# Mutating a minibinder against an Escherichia coli LRR protein

The target is a putative LRR repeat protein from Escherichia coli.

Target sequence: MNNNALRNIDIDRLSSVTYFSAAHNQLEFVQLESCEWLQYLNLSHNQLTDIVAGNKNELLLLDLSHNKLTSLHNDLFPNLNTLLINNNLLSEIKIFYSNFCNVQTLNAANNQLKYINLDFLTYLPSIKSLRLDNNKITHIDTNNTSDIGTYSP

Starting binder: SEEEEFAQKYKKKFEKNKDLDQSDVIELLRLLVKAKKIEKAGESDDGLDQEKVERLAKKLGMSVDAFKEMLRRGANNDAFLKALLKFANSLQ

In silico complex, binder last:
Amino acid sequence: MNNNALRNIDIDRLSSVTYFSAAHNQLEFVQLESCEWLQYLNLSHNQLTDIVAGNKNELLLLDLSHNKLTSLHNDLFPNLNTLLINNNLLSEIKIFYSNFCNVQTLNAANNQLKYINLDFLTYLPSIKSLRLDNNKITHIDTNNTSDIGTYSP
Amino acid sequence: SEEEEFAQKYKKKFEKNKDLDQSDVIELLRLLVKAKKIEKAGESDDGLDQEKVERLAKKLGMSVDAFKEMLRRGANNDAFLKALLKFANSLQ
């Protein structure tokens, strides 16, 4: 059984790091709870099915492209500018919290997205570049999700 | 159908346009979402951001009234929304 080379990162040695890259490895899981000062995090080209980054108030760029993510959890990245999640296994994009208000670039190309409610754009007020190509999109609507999404009159 | 003809008409208009960039198309998508909310609330389309409406109408070579009608009909037209999103993806 192959194990990832970077299952556990030395947090004490990385605590002041502003740039971290472990791209092009065989990571299946990453936990980066103490790297509070990260501005640039590149974990692209791994085998990640999940990531526990914790709150990253200084993070500007997050590259999770070319992994095996099936969902994206909305950890607290209040200053995030660039989110690269292309080439994963995502079936939906859940960007629902005001802490994504600074995102200008979202690349979600080459995933498994089927349904798009364009109301998600209200949670991305600064968005300037949006890639959603090469998905399985069958339905797009503009319905208001603030109807608490579950109400069907 | 009439809805497919509407979507095809505007697909051709978007493909011929040289003045739109992706930021403009994202703004157009936002206006479609807003127009749907205005329609559901029973409000007039005066609730749209008039500067954005005027700028995009000009870039599309449309009157403001024709542009607002496009928003109203397009927000409820799946084929139109698909065509517009596909156009957005084709831009850098």

Every structure and binding outcome here is a computational prediction, and none has been measured.

## K36H, D78A and K82E

Introducing K36H, D78A and K82E into the binder sharply decreases its predicted affinity. H36 still rests against target T142, but helix 5 loses the hydrogen bonds from D78 and K82 to the target backbone at I140 and T138. Binder N89 also lets go of the backbone of target L132. Loss of this polar anchoring is a likely cause, though no single mutation can be blamed. The starting design remains the baseline.

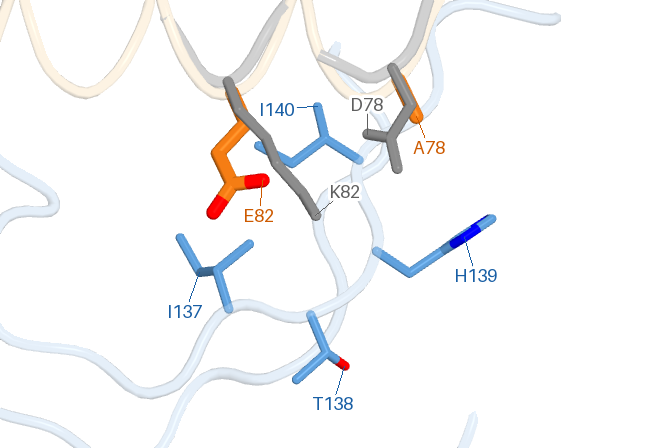
K82E and D78A beside target T138, H139 and I140, with old side chains gray, new ones orange and target residues blue. In every panel, a dashed line is a polar contact in that particular model; a bond that most other predictions lack is treated as absent in the text.

## Q22N, R30K and A88L

Introduced together, Q22N, R30K and A88L improve the predicted affinity. The shorter N22 keeps the hydrogen bond to the backbone of target L130, while K30 holds the target backbone at L124 but releases it at L121. L88 reaches target L130, where alanine had no lasting contact, and binder D78 gains a hydrogen bond to target H139. The new leucine pairing plausibly buries more hydrophobic surface, but the credit is shared, and all three mutations enter the baseline.

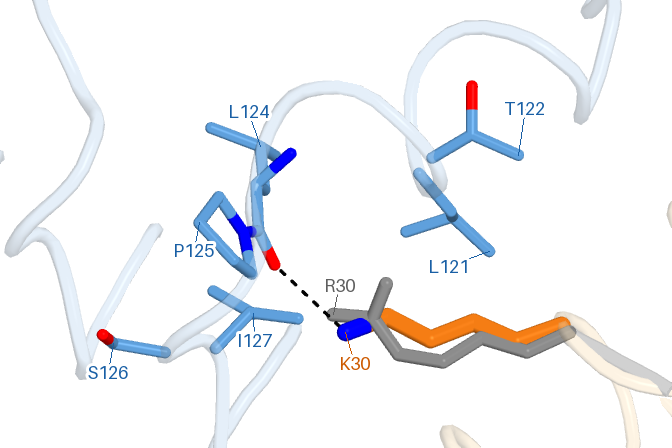
R30K near target L121, L124 and P125.

## N22Q and I26Y

With N22Q and I26Y, predicted binding goes down steeply. Binder I26 lies along target residues 127 to 130, and tyrosine adds hydrogen bonds to the backbone there, at K128 and L130. However, binder Q22 and L88 both lose hold of target L130. The bulky ring may win its own bonds at its neighbors' expense.

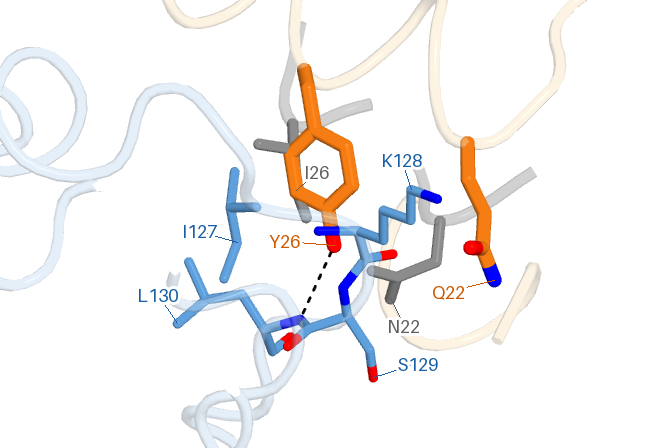
I26Y and N22Q along target I127, K128, S129 and L130.

## K30R and L88F

K30R and L88F, applied to the baseline, yield a binder predicted to be about equivalent. Arginine restores the hydrogen bond to the backbone of target L121, and phenylalanine covers target L130 as leucine did. Meanwhile binder N22 and I26 lose contact with L130, so gains and losses may cancel. Neither mutation is kept.

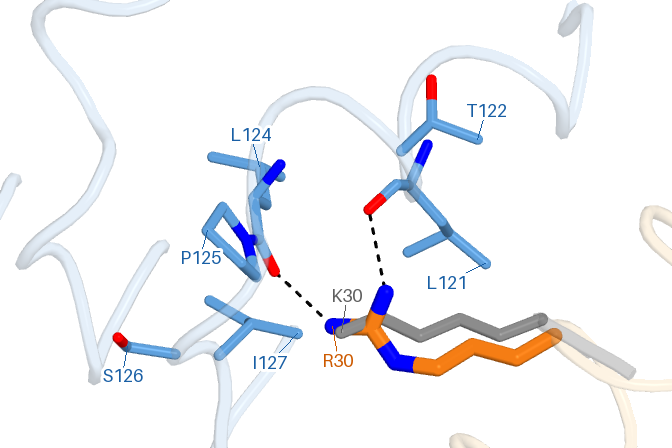
K30R near target L121, L124 and P125.

## N22Q

The binder with N22Q alone is predicted to be comparable to the baseline, which keeps N22. The longer amide hydrogen-bonds to target S129 in place of the L130 backbone. Since glutamine is tolerated by itself, the earlier steep drop points to I26Y, alone or in combination with it.

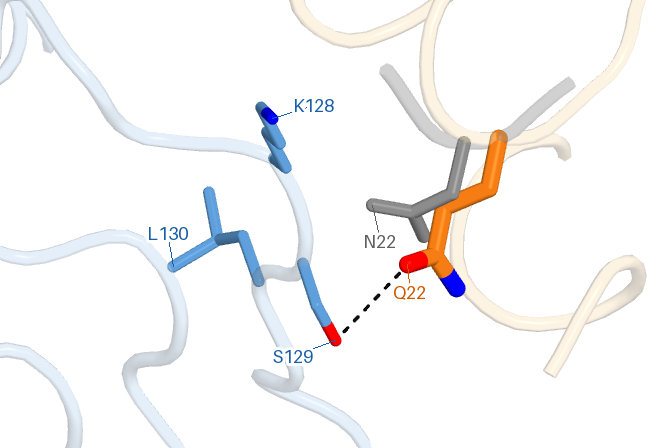
N22Q beside target K128, S129 and L130.

## L29S, V33I and L81M

Introducing L29S, V33I and L81M decreases the modelled affinity. Small, polar serine hardly reaches target L121, which leucine covered. I33 picks up L121 but leaves target D119 and T142, and M81 slips off target I140. Binder D78 also loses its hydrogen bonds to target H139 and I140, so both nonpolar and polar losses may contribute.

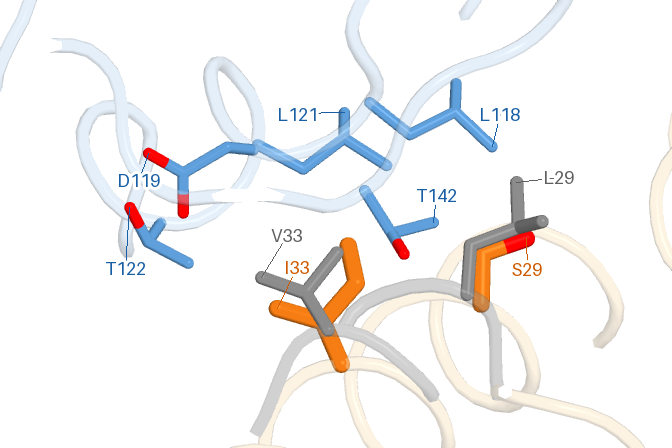
V33I and L29S facing target L118, D119, L121 and T142.

## K30G and L88F

Placed in the binder, K30G and L88F compromise the predicted affinity. F88 still meets target L130, but glycine gives up lysine's hydrogen bond to the backbone of target L124 and nearly all contact with target L121. Binder L29 leaves L121 too. Because L88F was tolerated alongside R30, glycine is the likely cause, perhaps because it destabilizes helix 2.

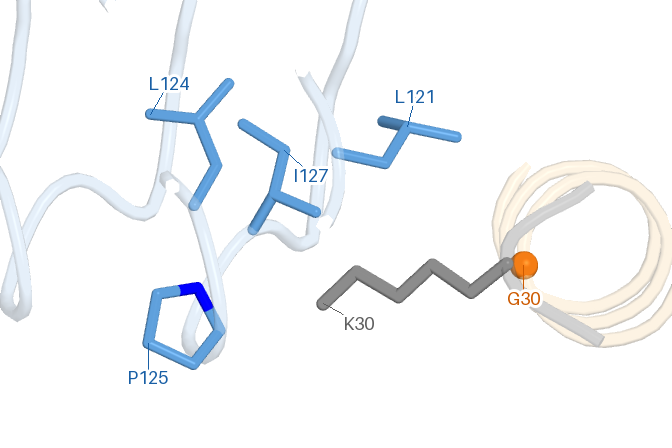
K30G opposite target L121, L124 and P125.

## N89D

With N89D, predicted binding stays put. Aspartate keeps asparagine's hydrogen bond to the backbone of target D133 but loses the one to target L132, and it brings a negative charge close to that of D133. The contacts do not explain why this costs so little. N89 is retained.

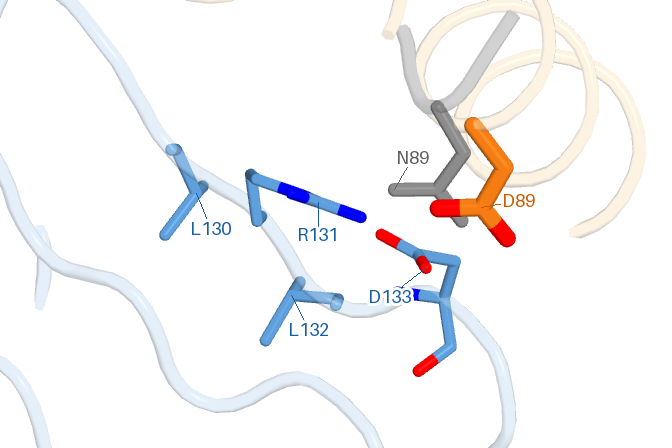
N89D next to target L132 and D133.

## S23R and L85F

S23R and L85F yield what is expected to be a looser binder. Where L85 touched target I140, the ring also reaches target L118, L132 and I137. Yet binder K82 comes off I140, binder L88 comes off target L130, and R23 lacks serine's main-chain hydrogen bond to target K128. The added bulk may disturb the surrounding fit, though either mutation could be responsible.

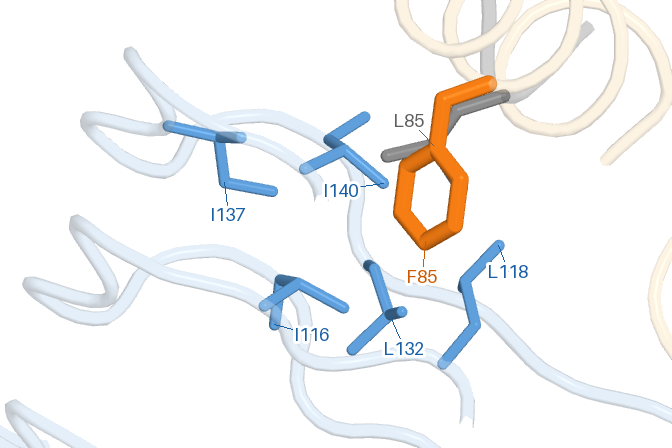
L85F among target L118, L132, I137 and I140.

## L29F, L81T and K82R

The mutant carrying L29F, L81T and K82R is computed to bind much like the baseline, and is not adopted. F29 adds target L118 to its contact with L121, while the smaller T81 keeps target I140 but loses T142. R82 preserves lysine's hydrogen bond to the backbone of target T138. Broader packing at position 29 may offset the losses, which include the salt bridge from binder K37 to target D119.

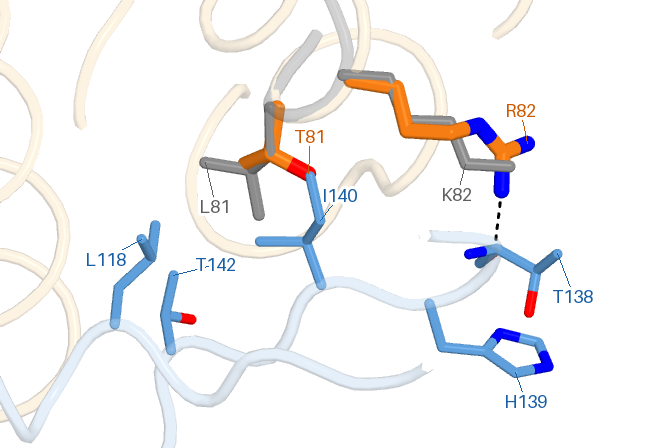
K82R and L81T near target T138, I140 and T142.

## V33T, K36M and L81Q

Introducing V33T, K36M and L81Q greatly decreases the predicted affinity. All three original residues touch target T142, and none of their replacements does, each meeting target I140. Methionine cannot supply lysine's hydrogen bond to target N143, and the backbone of binder A75 loses its bond to T142. Together the mutations seem to release this target loop.

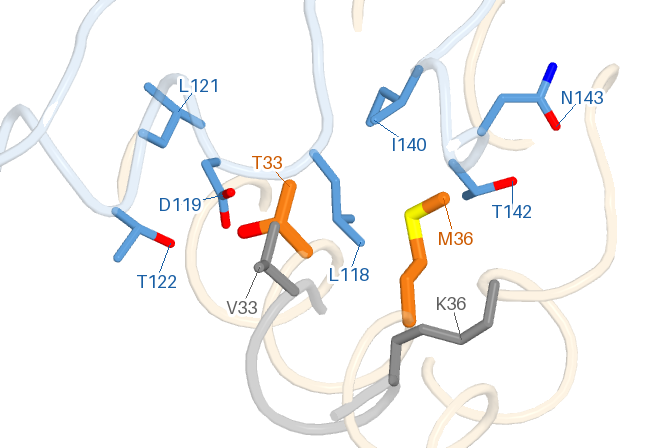
V33T and K36M with target L118, I140, T142 and N143.

## K37Q

Introduced alone, K37Q gives a predicted affinity that is essentially conserved. Lysine forms a salt bridge with target D119 and leans on target N144, whereas glutamine only grazes target D119 and T122. The salt bridge therefore looks dispensable, as often happens when water competes for the charges. The baseline keeps K37.

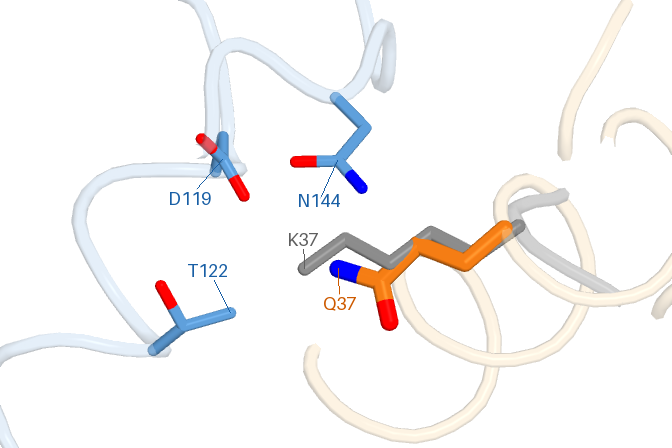
K37Q near target D119, T122 and N144.

## K30A, D78H and K82I

With K30A, D78H and K82I, computed binding holds about level, and the baseline stands. A30 and I82 give up hydrogen bonds to the target backbone at L124 and T138. H78 may compensate: it trades aspartate's bond to target H139 for packing, keeps the backbone bond at I140 and takes over T138. Alanine also favors helices, which fits the idea that glycine's problem at position 30 is flexibility.

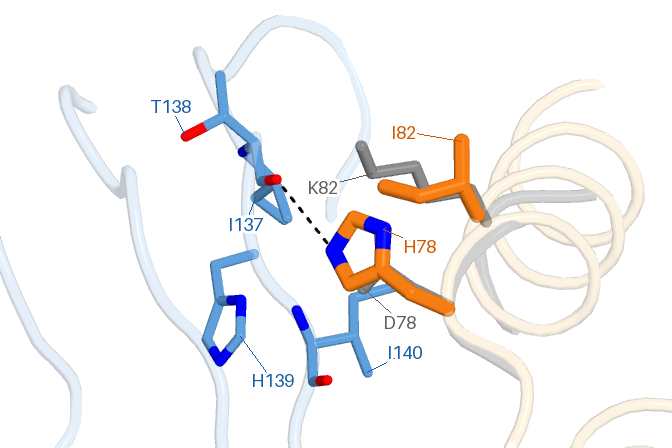
D78H and K82I beside target T138, H139 and I140.

## L85M

L85M yields a binder predicted to match the baseline, and is not carried forward. Methionine keeps leucine's contact with target I140 and extends to target L132. A flexible hydrophobic chain apparently fits this patch without dislodging its neighbors, but the extra reach brings no clear benefit.

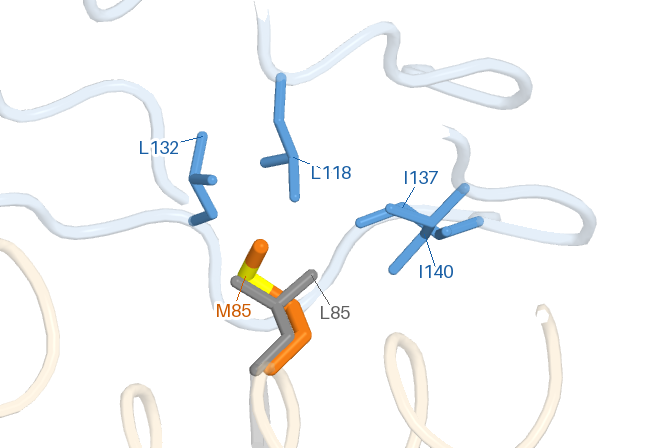
L85M among target L132, I137 and I140.

## D78E

The binder with D78E is a stronger predicted hit and becomes the baseline. Glutamate keeps the hydrogen bonds to target H139 and the I140 backbone, and now also lies against both residues. Binder L81 gains contact with target D141. With the charge unchanged, the extra methylene probably helps by adding packing while preserving the polar anchor.

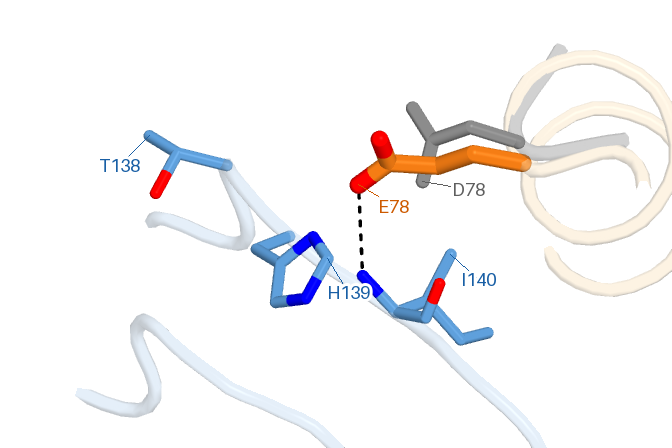
D78E against target H139 and I140.

## L29M and S63G

Introducing L29M and S63G increases the predicted affinity, and both join the baseline. Methionine spans target L118 and L121, where leucine met only L121. Binder K36 gains a hydrogen bond to target T142, and binder L85 reaches target I137. Position 63 sits in a binder loop with no persistent target contact before or after. Better hydrophobic coverage is the readier explanation, but an indirect effect of glycine cannot be excluded.

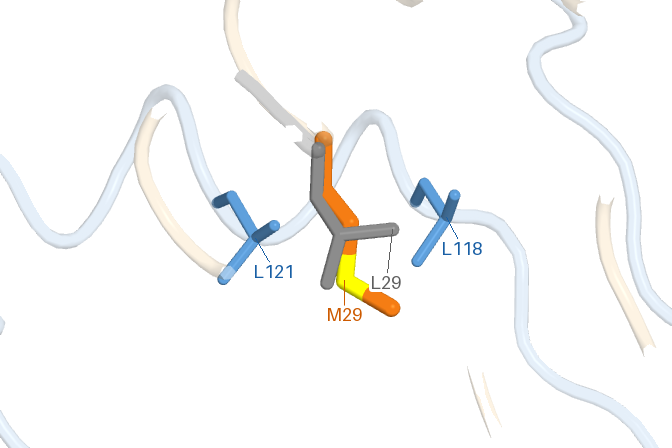
L29M facing target L118 and L121.

## V33D and K37N

Introduced into this baseline, V33D and K37N severely compromise the predicted affinity. D33 gains a hydrogen bond to the backbone of target N143 but abandons valine's contacts with target L118 and T142. Its carboxylate sits beside target D119, just as N37 removes the salt bridge to that residue. Since K37Q was tolerated, a negative charge in valine's nonpolar seat is the likelier problem, although V33D is not tested alone. Both mutations are discarded.

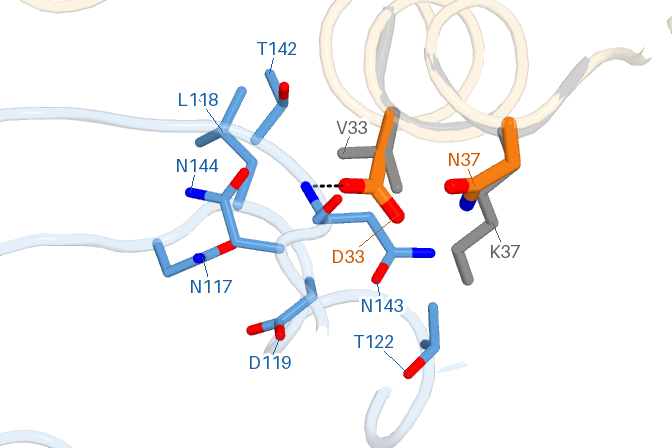
V33D and K37N near target L118, D119, T142 and N143.

## The final design: Q22N, L29M, R30K, S63G, D78E and A88L

The best design carries these six mutations. It is predicted to bind far better than the starting binder, and its interface is modelled with confidence.

Final binder: SEEEEFAQKYKKKFEKNKDLDNSDVIELMKLLVKAKKIEKAGESDDGLDQEKVERLAKKLGMGVDAFKEMLRRGANNEAFLKALLKFLNSLQ

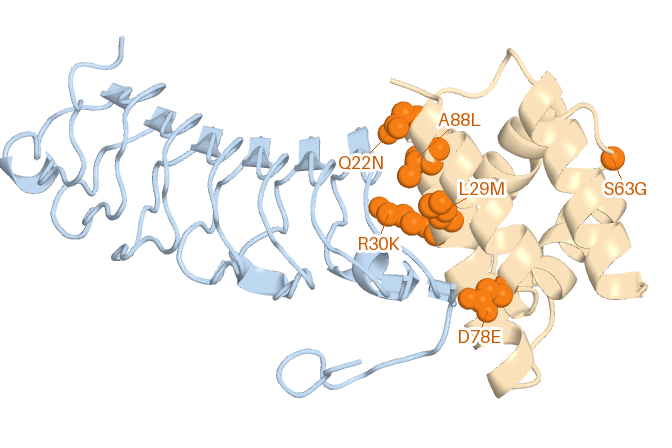
The final complex, with the target pale blue, the binder pale orange and side chains that differ from the start as orange spheres.

## What this target wants from a binder

The predictions favor a nonpolar face on helices 2 and 5, surrounded by hydrogen bonds, many of them to the target backbone. On helix 2, they favor aliphatic I26 along target residues 127 to 130, flexible M29 across target L118 and L121, and compact V33 between target L118 and T142. On helix 5, leucines suit positions 81, 85 and 88, covering target T142, I140, I137, L132 and L130.

Among the binder's polar positions, the clearest preference is for glutamate at 78, against target H139 and I140. Amides at 22 and 89 and lysines at 30 and 82 engage the target backbone, although each tolerates some substitution. Binder K36 and the A75 backbone hold the target loop around T142, while the K37 salt bridge appears optional.

The changes to avoid, mostly inferred from combined mutants, are aromatic bulk at 26 or 85, serine at 29, glycine at 30, polar or acidic residues at 33, and stripping the hydrogen bonds from 78 and 82 together. In these models, added reach tends to pay only when the neighboring contacts survive.